User: The target is a DUF5672 domain-containing protein from Pseudomonadota, and the binder is a nanobody.

Target sequence: MQPKLKLPSVTLITVTSVDIEKTNAALLHCCTCAEFGAVKMLCSQPPRLRHPQIQYIAIPSIDFLGYSRFIIEDLNKFVETEHCLIVQADGFIVDPARWQPRFLKFDYIGAPWPEYVGLNGPGHQRFRFGKNRVGNGGFSLRSKKLLEATAQIRFDQLNLPIKSEDIVICHYYFADLRSAGIRFAPSTLAARFSIEIATGNATLNSVFGFHGKHWLPAVYRAYPWLQV

Starting nanobody: QVQLVESGGGLVQAGDSLRLACAASGITGSIFLMGWFRQAPGKEREYIARIDYDGDSTYYADSVKGRYTISRDNAKNTAYLQMNSLKPEDTANYYCAALVDRPRSTPVGLDVYWGQGTQVTVSS

Backbone model:
């Protein structure tokens, strides 16, 4: 029998104003996978089924840009442990046995992006990630050091083509953050941490967690408690 | 050594009722929620009902909604599944499960426990 994964230096955290019950189910599921130093759900409405040791923190309803601003500027205020693990209704732990202690040696790890992604809108162009493709923010492990550094970014003053929080951090601010001593995980390690868009030989069977609604049917078959 | 023990299974005829019980013992924290699952031969396990710690919130799968009622007795750490208007397709091994929270001095987590199951057979 394998002992339960213990992550006392990690805050499990989610920020949402939509899909409250599905997000809560994902959070509770992660609590069955591992033990955390703290667990916080920042939400516009409380879920119906509440765990007595989880902190449910009221926030205003926020849209996509409001979420990105919150993650960049405000999330730091809610994390007192050395790391946080960000989860969403469509991004959470699938196999705690795939945890590696060396994940905690980095300041940012999330599912690696492919070299190109499409931009939204008519006549859109392919967006190319430069030196860093790590990575998706919806299921990501981040250090307190990273959160403190990104809290200095003034989101409303950004004039960027893409303002999703993970692309702002990992692409547009990569060089500045790297120069400030922030360690991004290499793509090969990030591919063991999470999957979002399958590349090479990556599958749900080879990763600690995932992000993306397209994985949910397979994940729900493995974890029935997630159905709400 | 948390243990969940199901009881109340058996052979009944279509249209009959049956009441299952799931008694929990060895609990050192508190039971956060209890649920019932079933597995028919050759099929995947089906999540059919849940009740929370205070009994205020319940869930029922569409396949049993209106026919099954989950309840609990906190003094006995026991959950009950009242099954009415039973059909042959309700034939399955019925399992209870519990999510148990940890004492406050430990890292935050939930433990999952399963019973060994009780057979329900509904003849036509």
């Amino acid at each position: 029998m394998q002992p339960k994964l213990k992550l006392p230096s990690v805050t499990l955290i989610t920020v949402t104003s939509v899909d409250i019950e599905k997000t809560n189910a994902a959070l509770l599921h992660c609590c069955t996978c591992a033990e955390f130093g703290a667990v916080k759900m920042l939400c516009s409405q409380p879920p119906r089924l509440r765990h007595p040791q989880i902190q449910y923190i009221a926030i205003p309803s926020i849209d996509f840009l409001g979420y990105s601003r919150f993650i960049i500027e405000d999330l730091n205020k809610f994390v007192e442990t050395e790391h946080c693990l960000i989860v969403q209704a469509d991004g959470f732990i699938v196999d705690p046995a795939r945890w590696q202690p060396r994940f905690l040696k980095f300041d940012y790890i999330g599912a690696p992006w492919p070299e190109y992604v499409g931009l939204n809108g008519p006549g859109h162009q392919r967006f190319r990630f430069g030196k860093n493709r790590v990575g998706n923010g919806g299921f990501s492990l981040r250090s307190k050091k990273l959160l403190e550094a990104t809290a200095q970014i003034r989101f409303d003053q950004l004039n960027l083509p893409i303002k999703s929080e993970d692309i702002v951090i990992c692409h547009y601010y990569f060089a500045d953050l790297r120069s400030a001593g922030i360690r991004f995980a290499p793509s090969t390690l990030a591919a063991r941490f999470s999957i979002e868009i399958a590349t090479g030989n990556a599958t749900l069977n080879s990763v600690f967690g995932f992000h993306g609604k397209h994985w949910l049917p397979a994940v729900y078959r493995a974890y029935p408690w997630l159905q709400v | 050594q948390v243990q969940l023990v199901e009881s109340g299974g058996g052979l009944v005829q279509a249209g009959d009722s049956l009441r299952l019980a799931c008694a929990a013992s060895g609990i050192t924290g508190s039971i956060f929620l209890m649920g019932w699952f079933r597995q028919a031969p050759g099929k995947e396990r089906e999540y059919i009902a849940r009740i929370d710690y205070d009994g205020d919130s319940t869930y029922y799968a569409d396949s049993v909604k209106g026919r099954y009622t989950i309840s609990r007795d906190n003094a006995k750490n026991t959950a009950y599944l009242q099954m009415n208007s039973l059909k042959p397709e309700d034939t399955a091994n019925y399992y209870c499960a519990a999510l148990v929270d940890r004492p406050r001095s430990t890292p935050v987590g939930l433990d999952v426990y399963w019973g060994q199951g009780t057979q329900v057979t509904v003849s036509s």

Where does the nanobody sit?

Reply: It covers a patch of the target that includes helical residues L28, C31, T32, P224 and W225, along with loop residues such as K4, E35, L49 and H51. All structures and binding effects here come from prediction rather than measurement. Numbering runs sequentially along each chain, with no antibody scheme. Each round modifies the incumbent, the best design so far, and is judged against it.

User: Any binding penalty from F32G, in CDR1?

Reply: Yes, a large predicted penalty. Binder F32 rests against target L28, L49, R50, H51 and P52. Glycine removes the whole ring, and no reliable binding arrangement emerges, suggesting that the ring anchors CDR1. The starting design remains the incumbent.

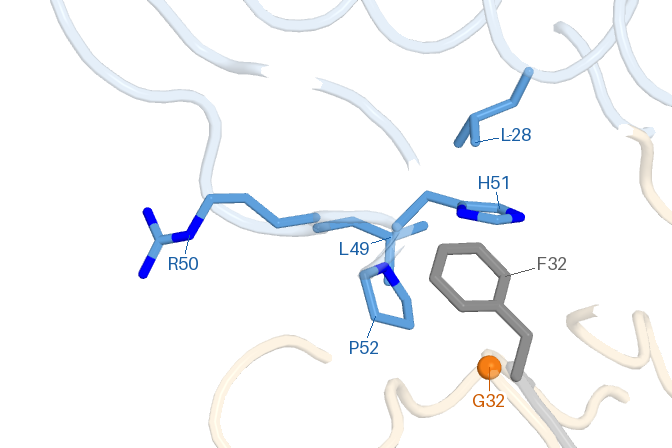
F32G beside target L28, L49, R50, H51 and P52, with the old side chain gray, the new one orange and target residues blue. Throughout, dashed lines are the polar contacts of just the one model drawn; the description keeps to bonds found in a majority of the models.

User: Does G35Y, also in CDR1, render the nanobody less effective at binding?

Reply: No, it is predicted to be about equally effective. Binder G35 only grazes target W225. Tyrosine packs against it, but binder L33 and A97 lose their contacts with that ring, so gain and loss may cancel. Glycine stays.

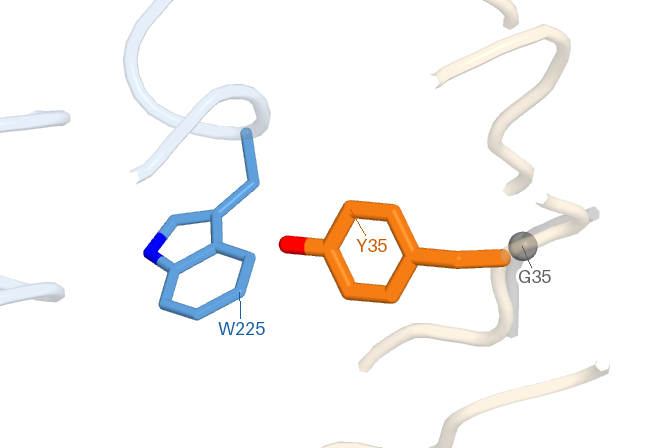
G35Y beside target W225.

User: Quick question: does G109A, in CDR3, make it bind better?

Reply: Yes, predicted binding goes up. The glycine only brushes target K4, C31, A34 and H51, whereas alanine packs against target K4 and E35. The added methyl probably fills a small gap and may steady the loop. G109A joins the incumbent.

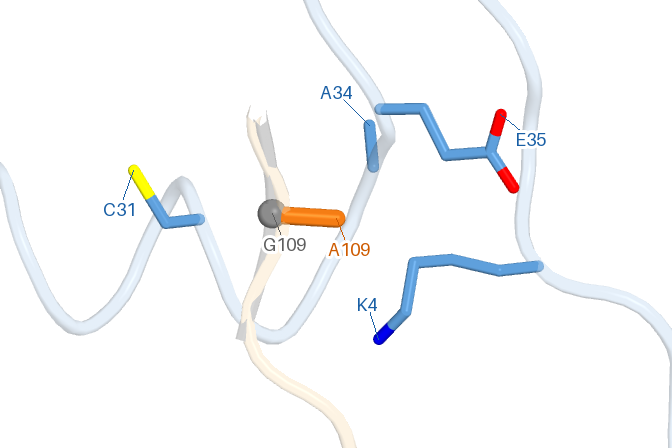
G109A with target K4, C31, A34 and E35.

User: Any binding penalty from L99M, in CDR3?

Reply: None predicted, and no bonus either. Leucine and methionine both lie against target T32 and W225, so these similarly sized hydrophobic side chains appear to do the same job. Leucine stays.

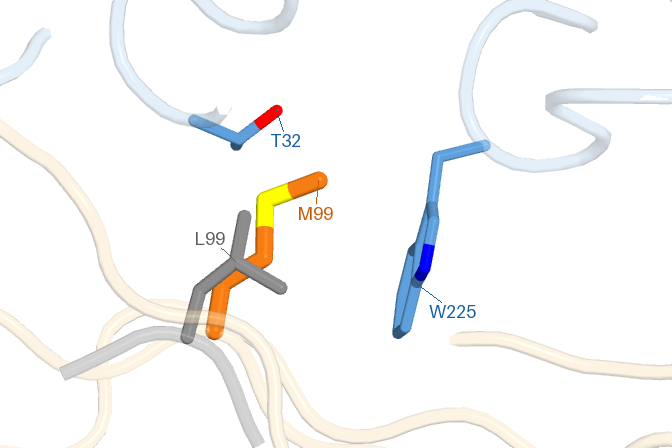
L99M with target T32 and W225.

User: Does V112N, late in CDR3, render the binder less effective?

Reply: No, far more effective, by prediction. Valine leans on target T32, while asparagine instead hydrogen-bonds to target W225. Elsewhere, binder S57 gains contact with target L49, and binder R102 shifts its packing from target E35 to K4. The new hydrogen bond plausibly drives the gain, adding a directional interaction to a residue otherwise held by packing. V112N is carried forward with G109A.

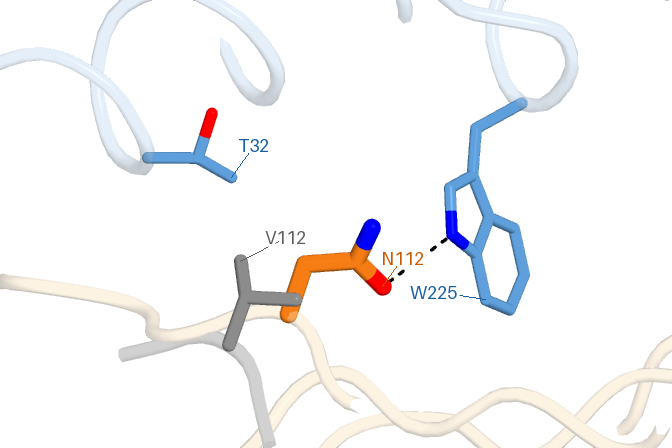
V112N with target T32 and W225.

User: Back in CDR1, does G35P improve binding?

Reply: No, it is predicted to bind far worse. The glycine lightly touches target W225, and with proline the complex has no dependable model. Since the much larger tyrosine is tolerated in the earlier round, the likelier problem is proline's constrained backbone and missing amide hydrogen. The incumbent stands.

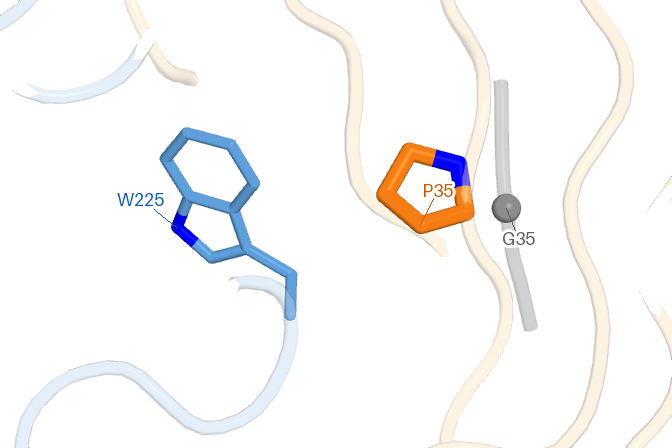
G35P beside target W225.

User: Any penalty from T106D, in CDR3?

Reply: Yes, a predicted binding penalty, so threonine stays. Both residues merely skim target F36, and the contacts do not explain the loss.

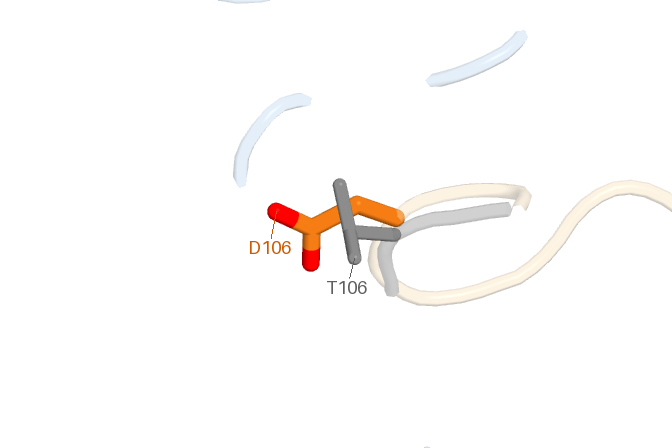
T106D, with no target residue close enough to be drawn.

User: Do T58I in CDR2 and P103S in CDR3 together make it less effective?

Reply: No, computed binding is about the same. Neither position keeps a consistent contact with the target, before or after. Elsewhere, binder L110 picks up target H51, while binder R102 and P107 lose some packing. Neither substitution is kept.

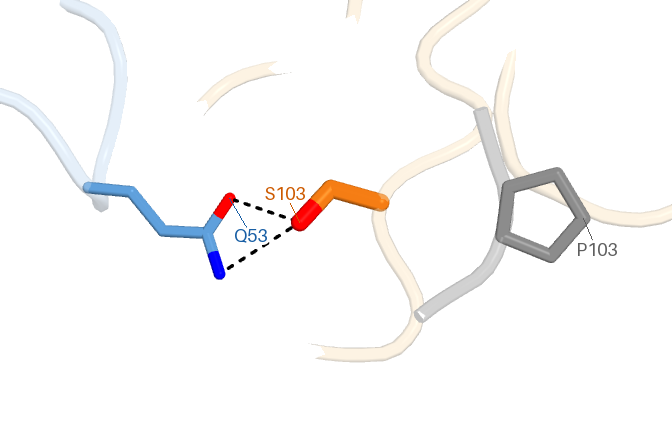
P103S with target Q53.

User: Does pairing L99V with N112Y, both in CDR3, make it bind better?

Reply: No, it is expected to bind far worse. Binder L99 packs against target W225, but the shorter valine only grazes target T32. Tyrosine replaces the asparagine's hydrogen bond to W225 with packing. Either loss could matter, and this round cannot separate them. Both substitutions are dropped.

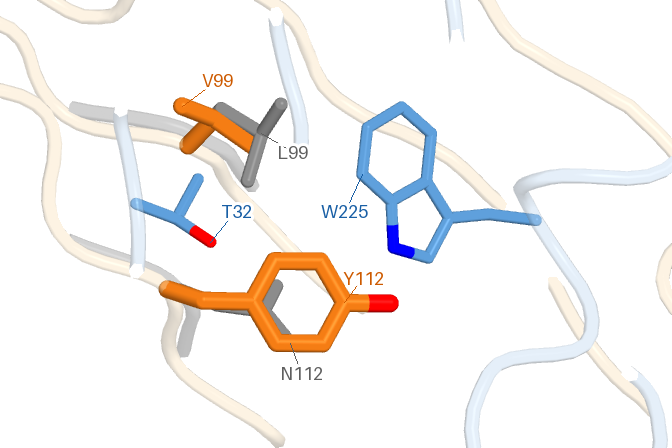
N112Y and L99V with target T32 and W225.

User: Any binding penalty from N112L alone?

Reply: Yes, a large one in the prediction. Leucine touches target W225, but its side chain cannot hydrogen-bond, and several other contacts shift. Valine and leucine both trail asparagine here, suggesting that the polar bond is worth more than hydrophobic bulk. Asparagine stays.

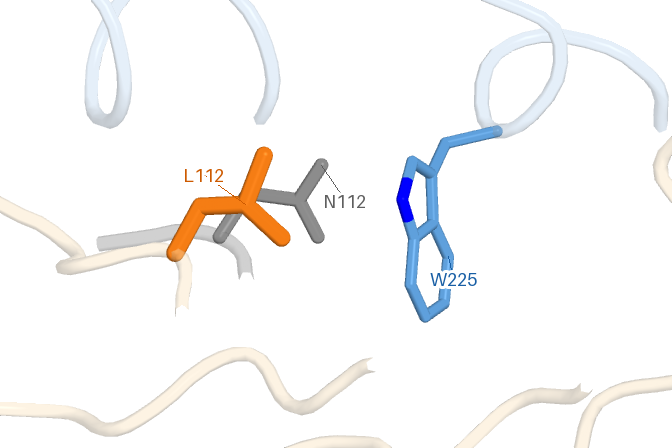
N112L beside target W225.

User: Do L33D in CDR1 and R102K in CDR3 render it less effective?

Reply: Yes, far less effective in the prediction, with no trustworthy placement on the target. In the incumbent, L33 lies against target L49 and W225, and R102 against target K4. Lysine keeps the positive charge, whereas aspartate brings a charge into hydrophobic surroundings. That makes L33D the likelier cause, though the pair does not isolate it. Neither is kept.

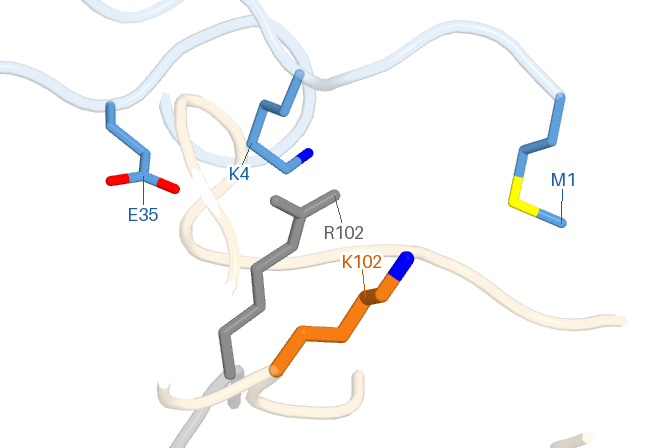
R102K, laid onto the earlier design's pose, with target M1, K4 and E35.

User: Does R102I by itself make it bind better?

Reply: No, modelled binding is worse. Isoleucine removes a positive charge near the likewise positive target K4, but makes no lasting contact of its own. Binder R104 gains a salt bridge to target E35, yet binder L110 loses its backbone hydrogen bond with target C31, and binder A109 its packing against K4. Arginine may help seat the loop despite the repulsion, and it stays.

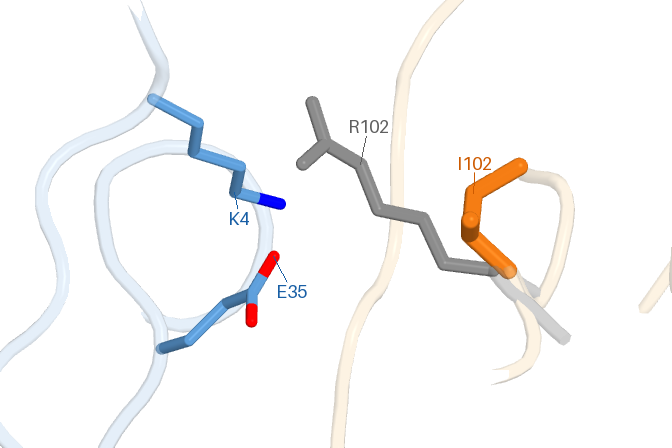
R102I with target K4 and E35.

User: Any binding penalty from L33M, in CDR1?

Reply: Yes, a large computed penalty. Methionine reaches target L49 and W225 just as leucine does. Binder S57 and P107 lose contact with target L49 and A38, respectively, but that hardly explains so large a drop. The longer, more flexible chain may fit poorly. The incumbent is unchanged.

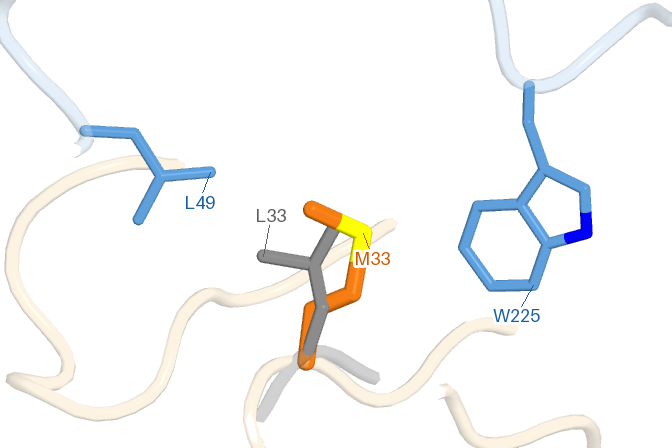
L33M with target L49 and W225.

User: Does A97I, at the base of CDR3, render it less effective?

Reply: Yes, predicted binding is far weaker. The alanine's methyl sits against target W225, and isoleucine yields no convincing complex. A bulky, branched side chain probably crowds the space that the tryptophan needs. Alanine stays.

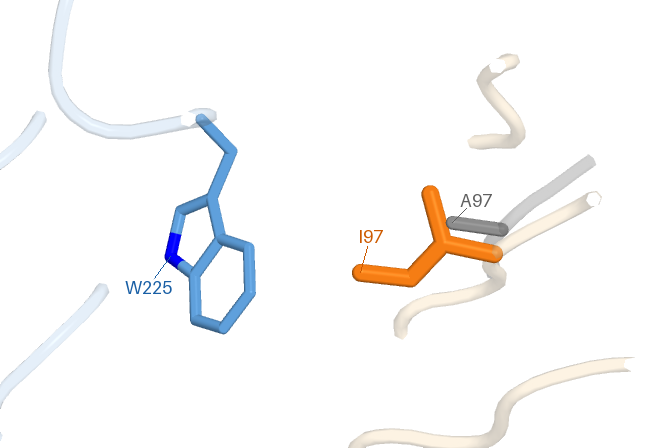
A97I beside target W225.

User: Do L33V in CDR1 and T58P in CDR2 make it bind better?

Reply: Yes, predicted binding goes up. Valine keeps the leucine's contact with target W225 and gives up target L49. Proline just reaches target R48, where threonine has no regular contact. In the binder's framework, R45 gains a backbone hydrogen bond to target Q227 and Y47 meets target V228, although binder R50 in CDR2 now sits near the like-charged target R48. The nanobody may settle a little differently, but neither substitution can take the credit alone. Both enter the incumbent.

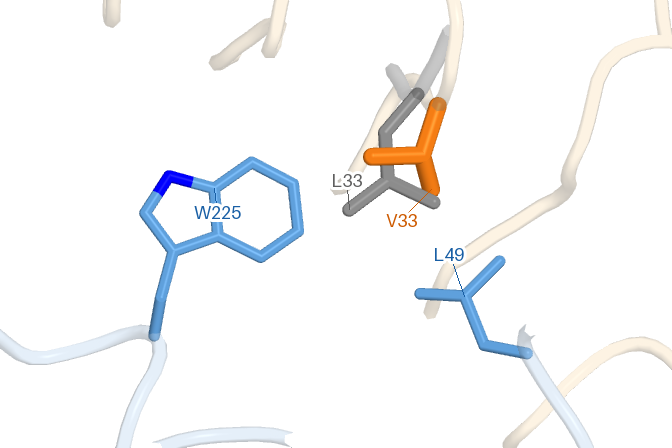
L33V with target L49 and W225.

User: Any binding penalty from L110D, in CDR3?

Reply: Yes, a large one is predicted. Binder L110 makes backbone hydrogen bonds with target K4 and C31 and packs against target C31 and T32. With aspartate, the binder cannot be placed reliably. Trading a hydrophobic side chain for a charge against the helix probably unseats this stretch of the loop. Leucine stays.

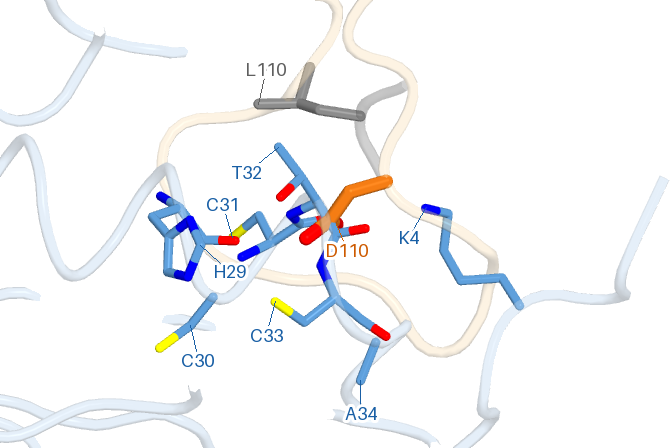
L110D, laid onto the earlier design's pose, with target K4 and H29 through A34.

User: Which design comes out best overall?

Reply: The one carrying L33V, T58P, G109A and V112N. It is predicted to bind far better than the start, and its interface is modelled with confidence.

Final nanobody: QVQLVESGGGLVQAGDSLRLACAASGITGSIFVMGWFRQAPGKEREYIARIDYDGDSPYYADSVKGRYTISRDNAKNTAYLQMNSLKPEDTANYYCAALVDRPRSTPVALDNYWGQGTQVTVSS

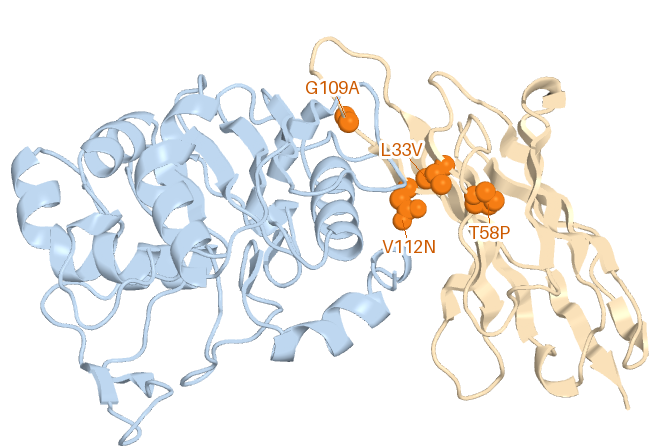
The whole final complex, with the target pale blue, the binder pale orange and the side chains that differ from the start as orange spheres.

User: What does this target want from a binder?

Reply: The predictions favor a snug enclosure for target W225, formed by binder V33, F37, Y47, A97 and L99, with a hydrogen bond from N112. Position 97 does better small, and 99 accepts leucine or methionine. Position 33 does best as valine, though that is seen only alongside P58.

They also favor the binder's aromatic F32 against target L28 and L49 through H51, and a closely seated CDR3. In that loop, A109 supplies a small packing group, hydrophobic L110 lies against target C31 and T32, and D111 forms a salt bridge with target K4. Arginine is preferred to isoleucine at 102, and threonine to aspartate at 106.

On the binder, the predictions argue against stripping the ring from 32, putting proline at 35, adding bulk at 97 or making 112 hydrophobic. They also disfavor methionine at 33, and a negative charge at 110 and probably at 33.